Designing a nanobody against an anti-sigma factor antagonist

The target is an anti-sigma factor antagonist from Streptosporangiales: MQHEHGLTVTLRPHSAHLHTVLVAGDLDHHTAFRLRAALDEIALAPGAGVVIDLSAMTFCDSTGISILVAAHQRAHEAGAALALAGMERDIVYVFQIMGLDRLLALYDTPEEAIAALRRPREG

The starting binder is a nanobody (VHH): QLQLVESGGGLVQAGGSLRLSCTASGSTNQMGWFRQGPGKEREFVAYIFGEVLYPYYADSVKGRFTISRDNAKNTLYLQMNSLKSEDTAVYYCAALVDTERISLVWGKGTRVTVSS

Modelled complex:
């Protein structure tokens, strides 16, 4: 079995309406399609939630950021919730300077993100 | 080294329009506009990203400003309509640069003054 280079994406159902997506390795122009493909397997609908766990992400370029923003847009348009968790401080800082922290839900840990997304959203 | 040069700023009456331009010295995929008003911190205005469905806008400018990009010219635009005095600021172009670490590169800014 040939080892995948650059990025591993692991999609796990956490509950009936909540999925976690573990991203390990480099999220960049060459690897971003793997994350997009995994996210496309999730049925986004009102009441659904997605936590993207970035705690094992070792590198992220501008294409990687673009994919994460696009994932948020797709979730938002479907009435679903999306959260990002575990990003390194350097990447969080870039998000904050760009004002993306006001658009995207950022959490220090995947456990915090999961807890936040399990609460019913106000209608 | 990527360089960004803004232009198009100036003095305009409230209700007027301006178009800002930002020319990049090389290819960049992700660009945006920011502004810093007198005595304020720099704030987000608009982004355009290659993978997103729509540009993002700050709430204060939605419906009045339009961001666009000409990839052949490496140029980002900001069409500003229905200008208000609170839009007075130095407007900065910014781009994400992919090196050993992702980082932001900033232009030197172009001044917009909206008079009442």
């Amino acid at each position: 079995m040939q080892h995948e280079h650059g990025l591993t994406v692991t999609l796990r159902p956490h509950s009936a309406h909540l999925h976690t997506v573990l991203v390990a390795g480099d999220l960049d122009h060459h690897t971003a399609f793997r994350l997009r493909a995994a996210l496309d397997e999730i049925a986004l609908a009102p009441g659904a939630g997605v936590v993207i766990d970035l705690s094992a992400m070792t590198f992220c370029d501008s294409t990687g950021i673009s994919i994460l923003v696009a994932a948020h847009q797709r979730a938002h348009e479907a009435g679903a919730a999306l959260a990002l968790a575990g990003m390194e401080r350097d990447i969080v800082y870039v998000f904050q300077i760009m004002g993306l922290d006001r658009l995207l839900a950022l959490y220090d840990t995947p456990e915090e993100a999961i807890a936040a997304l399990r609460r019913p959203r106000e209608g | 080294q990527l360089q960004l040069v803004e232009s198009g700023g100036g003095l305009v009456q409230a209700g007027g329009s301006l178009r800002l331009s930002c020319t990049a010295s090389g290819s960049t995929n992700q660009m945006g506009w920011f502004r810093q008003g007198p005595g304020k911190e720099r704030e987000f205005v608009a982004y355009i990203f290659g993978e997103v469905l729509y540009p993002y806008y700050a709430d204060s400018v939605k419906g009045r400003f339009t961001i666009s990009r000409d990839n052949a010219k490496n140029t980002l635009y900001l069409q500003m309509n229905s200008l208000k005095s609170e839009d007075t600021a130095v407007y900065y172009c910014a781009a994400l640069v992919d090196t050993e670490r992702i980082s932001l590169v900033w232009g030197k800014g172009t001044r917009v003054t909206v008079s009442s």

The site is mostly helical. Target residues V94, I97, M98, L100 and L103 form a hydrophobic patch, joined by I65, V69 and A70, while D61, S62, S66, Q73 and D90 supply polar groups. The starting binder covers the patch with framework aromatics and side chains from its CDR2 and CDR3 loops. Numbering is sequential along each chain and follows no antibody scheme.

All structures and outcomes here are computed rather than measured, with each effect resting on how a structure prediction model rates the interface. Every step modifies the incumbent, the best design so far, and is compared with it.

Step 1. What happens with D98R/R101P, which reverses one charge in the binder's CDR3 and replaces another with proline?

Prediction: The design ranks far lower. In the incumbent, binder D98 hydrogen bonds to the side chain and backbone of target S62, despite lying near the like-charged target D61, and binder R101 only grazes target D90. The variant cannot be placed reliably. Arginine may be too long to keep those bonds, or proline may distort the loop, but this step cannot separate the two.

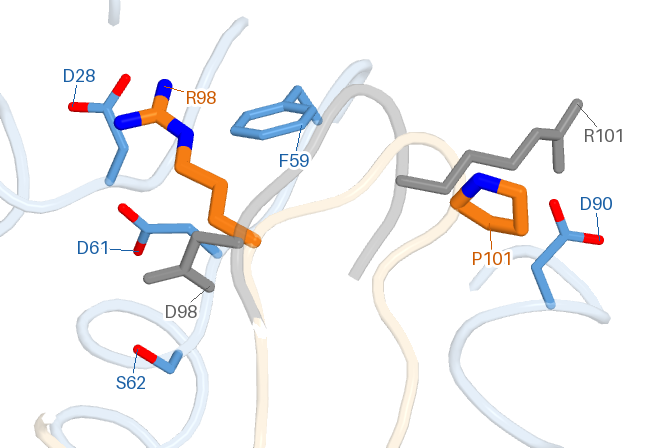
D98R/R101P laid onto the earlier pose, with old side chains in gray, new ones in orange and target residues, including D61, S62 and D90, in blue. In every panel, a dashed line is a polar contact in that particular model; the text counts only contacts that most of the models share.

Step 2. How does E51D/V52I fare, shortening an acid and enlarging its hydrophobic neighbor in CDR2?

Prediction: It ranks higher and becomes the incumbent. Binder E51 had formed a salt bridge with target R36 and touched S66 and I67, while binder V52 lay against target V69, A70 and Q73. Neither replacement holds a consistent contact, although binder F44 now meets target G99. The binder may be settling differently, but the contacts do not explain the gain, and neither change can take the credit alone.

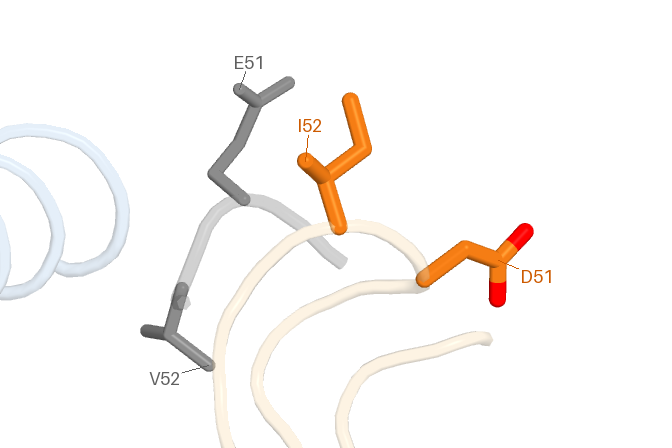
E51D/V52I, with the old binder laid onto the new pose and no target residue near enough to draw.

Step 3. What does removing a hydroxyl from CDR2 with Y54F do?

Prediction: The variant ranks higher, and the change is kept. Binder Y54 had rested against target Q73 and E77, with a hydrogen bond from its backbone to Q73. F54 lies against target V69 and Q73, and binder I52 also reaches V69. A less polar ring plausibly suits the hydrophobic face of this helix.

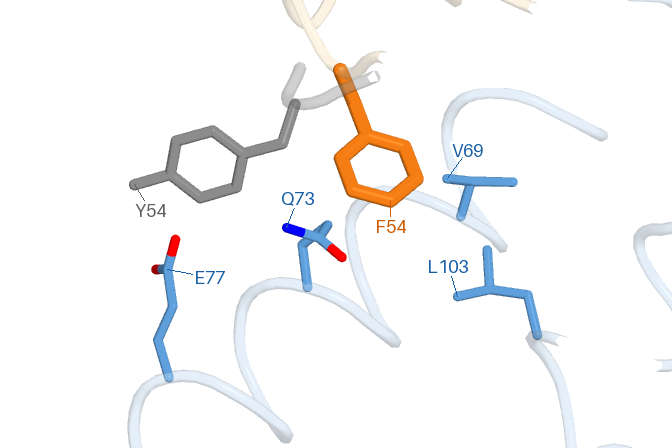
Y54F with target V69, Q73, E77 and L103.

Step 4. Suppose L104H puts a polar ring in place of a leucine late in CDR3: which way does the ranking go?

Prediction: This design ranks higher and takes over as incumbent. Where binder L104 touched target I97, H104 touches M98. Binder Y56 gains contact with target M98 as binder F34 loses it, and binder Q30 loses its hold on target S62 and S66. The benefit may come from rearranged packing around the methionine, whose sulfur often sits well against aromatic rings.

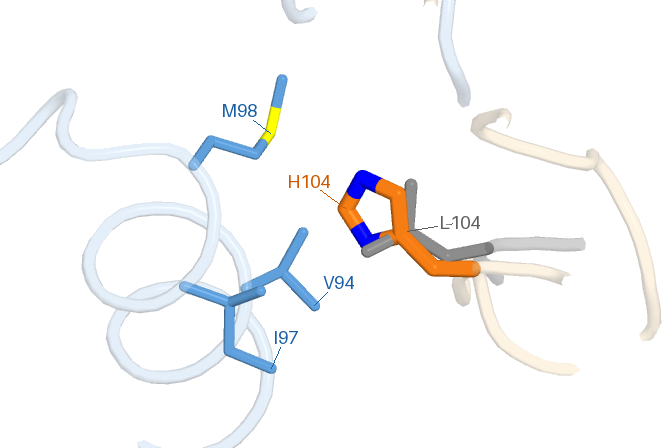
L104H with target V94, I97 and M98.

Step 5. What about S103T, which adds a methyl group one position earlier?

Prediction: It ranks far lower. Neither serine nor threonine makes a lasting contact with the target, and the one new contact is between binder I102 and target V94. That does not account for the drop, though a beta-branched residue could alter the shape of the loop.

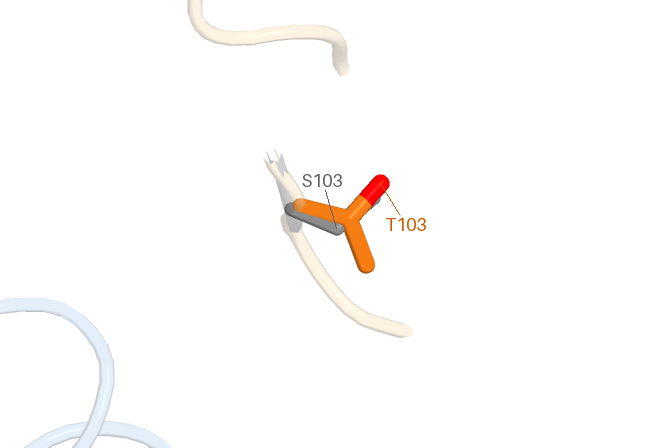
S103T, with no target residue close enough to be shown.

Step 6. How does D98L do, exchanging the CDR3 aspartate for a nonpolar side chain of similar shape?

Prediction: The result ranks far lower, with no dependable pose. Leucine removes the charge next to target D61, but its side chain cannot make the hydrogen bonds that aspartate makes to target S62. Those bonds probably matter more than any repulsion.

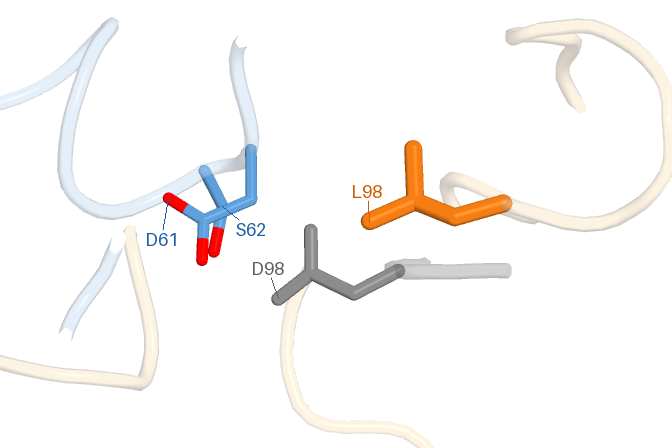
D98L beside target D61 and S62.

Step 7. What follows when I102L moves a side-chain branch in CDR3?

Prediction: Leucine ranks far lower. Binder I102 fits against target D61, S62 and I65, whereas L102 keeps D61 and I65 but trades S62 for V94. The salt bridge from binder R101 to target D90 also goes, as does the packing of binder Y56 against target M98. Since the two side chains are isomers, shape is the likely issue.

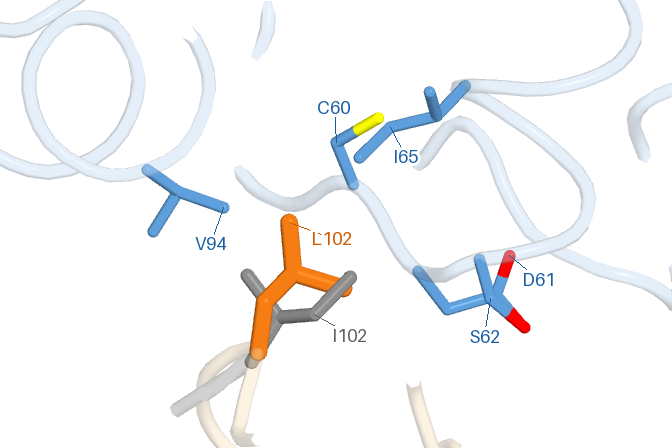
I102L among target D61, S62, I65 and V94.

Step 8. Where does Y56F land, removing a hydroxyl just past CDR2?

Prediction: It ranks far lower than the incumbent. Binder Y56 hydrogen bonds to the backbone of target M98 and leans on M98 and L100. F56 still finds contacts, with target G99, L100 and L103, but the bond is gone. The substitution that helps at binder position 54 thus hurts here, probably because this hydroxyl fixes the ring in place.

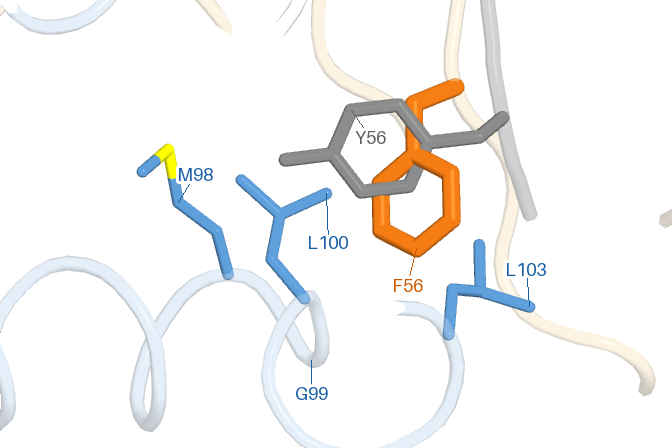
Y56F with target M98, G99, L100 and L103.

Step 9. What comes of placing an aromatic ring in CDR1 with Q30F?

Prediction: The design ranks far lower. Binder Q30 only brushes target S62 and S66, while F30 reaches target M98. Binder H104 gains target I97, but binder Y56 loses both its hydrogen bond and its packing with M98, and binder F54 leaves target V69. The new ring appears to disrupt a better arrangement around the methionine.

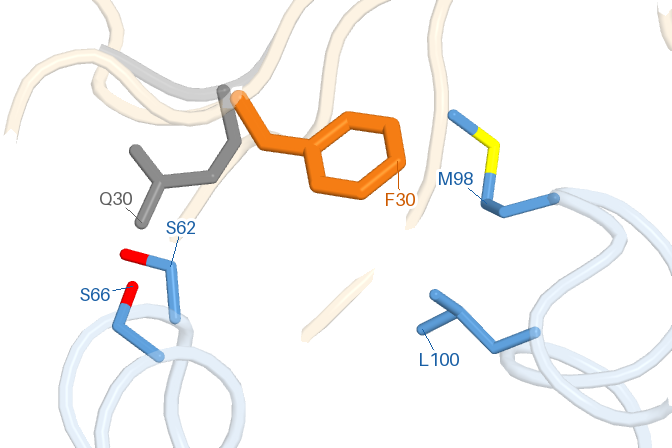
Q30F with target S62, S66, M98 and L100.

Step 10. How does CDR3 respond to I102N/H104Y, an amide at one position and a larger ring at the other?

Prediction: The pair ranks far lower. The incumbent sets I102 against target D61, S62 and I65, and H104 against target M98, but the variant's placement is too uncertain to read contacts from. Losing isoleucine is a reasonable suspect after step 7, although tyrosine is not tested alone and could contribute.

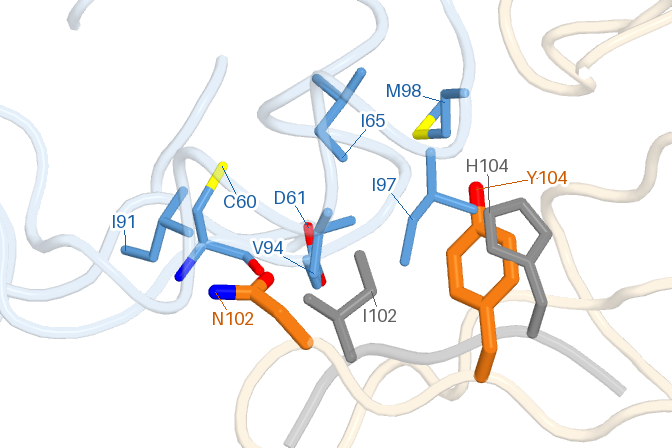
I102N/H104Y with target residues including D61, I65, V94, I97 and M98.

Step 11. What is the effect of R101M, which keeps a long side chain in CDR3 but drops its charge?

Prediction: The two designs rank about level, so the incumbent stays. The salt bridge between binder R101 and target D90 gives way to simple packing of methionine against D90. That bridge seems to add little, as is common when charges are also well solvated by water.

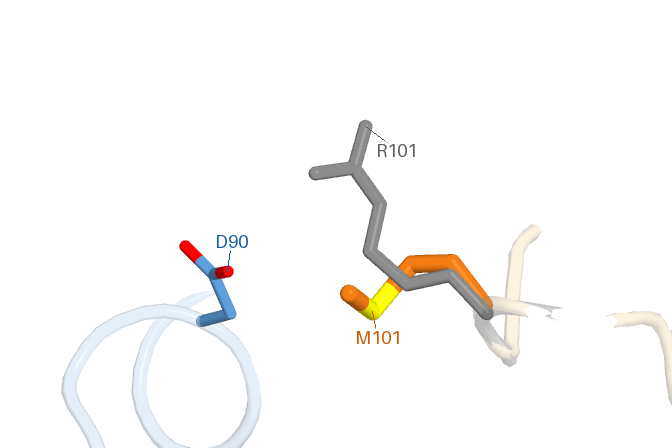
R101M beside target D90.

Step 12. And L96I, an exchange of isomers near the start of CDR3?

Prediction: Isoleucine ranks far lower. Both versions touch target S62 and M98, so the differences lie elsewhere. Binder Y56 leaves target M98 and bonds to the backbone of G99, binder F54 loses target L103, and binder I102 picks up target V94. Branching closer to the backbone may shift how the whole binder sits.

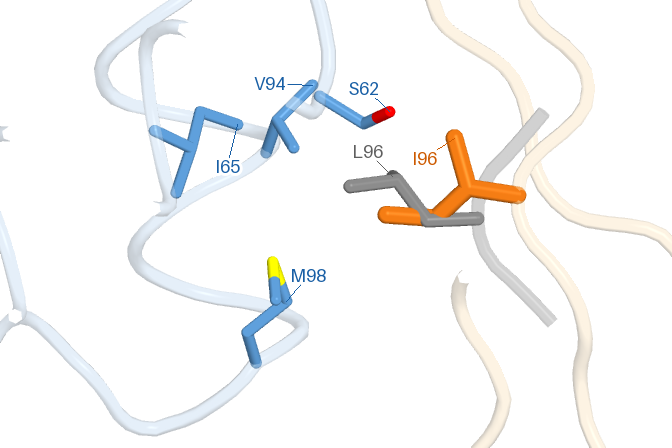
L96I with target S62, I65, V94 and M98.

Step 13. What if D98N turns the CDR3 aspartate into its neutral amide?

Prediction: The ranking is essentially unchanged, and aspartate is retained. Binder N98 keeps the hydrogen bonds to the side chain and backbone of target S62 and still touches target D61, now without a like charge. Taken with the leucine and arginine variants, this suggests that the position needs a short hydrogen-bonding group, with the negative charge optional.

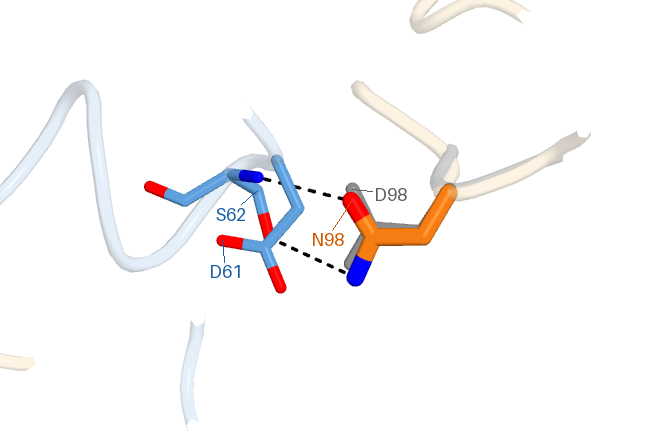
D98N beside target D61 and S62.

Step 14. How does R101K compare, offering a different positive group in CDR3?

Prediction: Lysine ranks far lower. Like arginine, it forms a salt bridge with target D90. Elsewhere, binder Y56 stops packing against target M98 and gains a bond to the G99 backbone, binder F34 gains target M98, and binder F54 loses target L103. Since methionine is tolerated here, these distant shifts seem a likelier cause than the local chemistry.

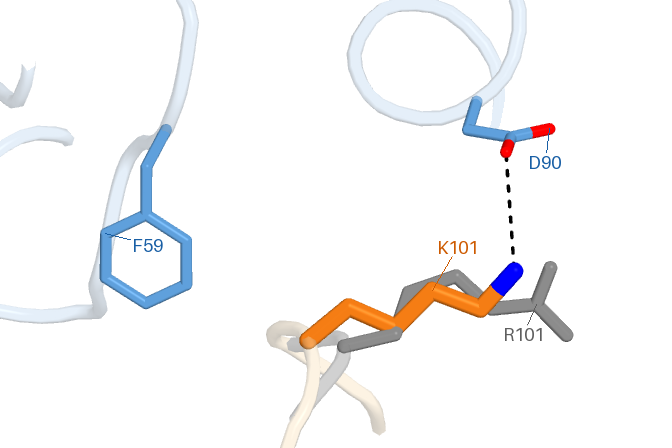
R101K with target F59 and D90.

Step 15. What happens when I52T makes a branched CDR2 residue smaller and more polar?

Prediction: The variant ranks far lower. In this incumbent, binder I52 rests on target V69 and A70, whereas T52 hardly reaches A70. Binder Y56 adds a contact with target G99. The loss of hydrophobic cover on the helix is the probable cost.

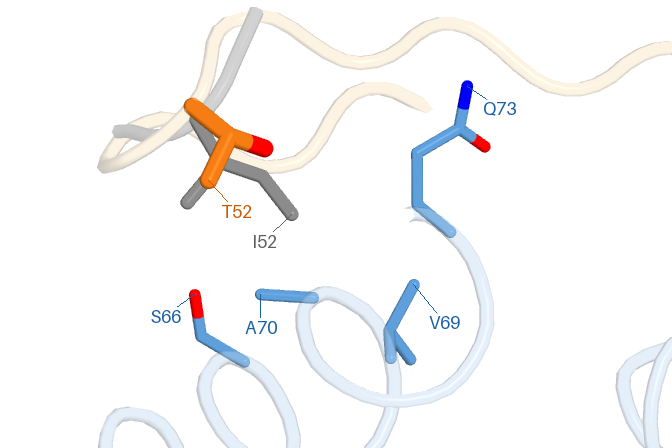
I52T with target S66, V69, A70 and Q73.

Step 16. What does P55T do, replacing the proline between binder F54 and Y56?

Prediction: Threonine ranks higher and is carried forward. Neither residue has a persistent contact with the target, and the only addition is a hydrogen bond from binder Q30 to target S66. A freer backbone might help the flanking rings settle, but the contacts leave the cause open.

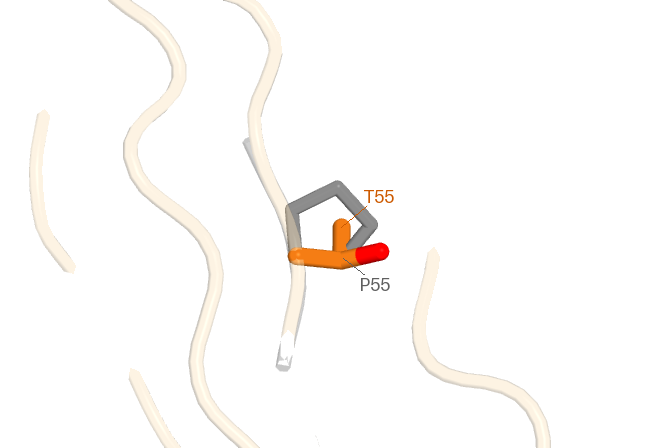
P55T, with no target residue within drawing distance.

Step 17. How does R101K fare with T55 now in the binder?

Prediction: It ranks about the same as the incumbent, and arginine stays. Either residue forms the salt bridge with target D90, and the distant shifts of step 14 do not recur. The earlier penalty therefore seems tied to that background and is no general objection to lysine.

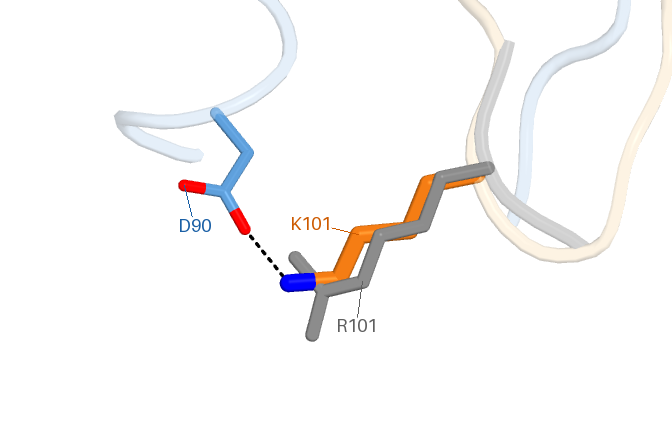
R101K beside target D90.

The best design overall carries E51D/V52I/Y54F/P55T/L104H and ranks far higher than the start, with a confidently predicted interface: QLQLVESGGGLVQAGGSLRLSCTASGSTNQMGWFRQGPGKEREFVAYIFGDILFTYYADSVKGRFTISRDNAKNTLYLQMNSLKSEDTAVYYCAALVDTERISHVWGKGTRVTVSS

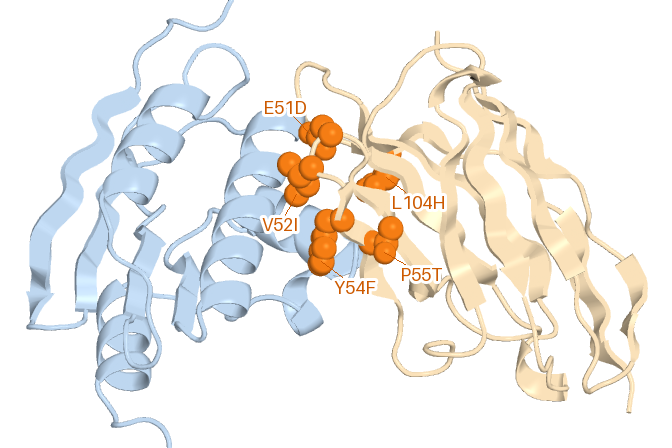
The whole final complex, with the target in pale blue, the binder in pale orange and side chains that differ from the start as orange spheres.

What, then, does this target want from a binder? The predictions favor a ring-rich surface around target M98, supplied by binder F44, Y47, F49 and H104, with binder F34 and W106 covering target I97. Of these, only position 104 is varied in these steps. They also favor tyrosine at binder position 56, where it bonds to the M98 backbone. Along the target helix bearing V69, A70 and Q73, they prefer the nonpolar binder residues I52 and F54, with threonine over proline at position 55. In the final model, binder Q30 and D51 both hydrogen bond to target S66.

Near target D61 and S62, the predictions favor aspartate or asparagine at binder position 98, leucine at 96 and isoleucine at 102, with serine kept at 103. Binder position 101, facing target D90, is more forgiving, though lysine's standing depends on the background. They disfavor swapping isomers at binder positions 96 and 102, removing the hydrogen-bonding groups at 56 and 98, making 52 small and polar, and adding a phenyl ring at 30. Several designs that rank far lower gain new contacts while loosening binder Y56 from target M98, so an added contact is best judged by what it displaces.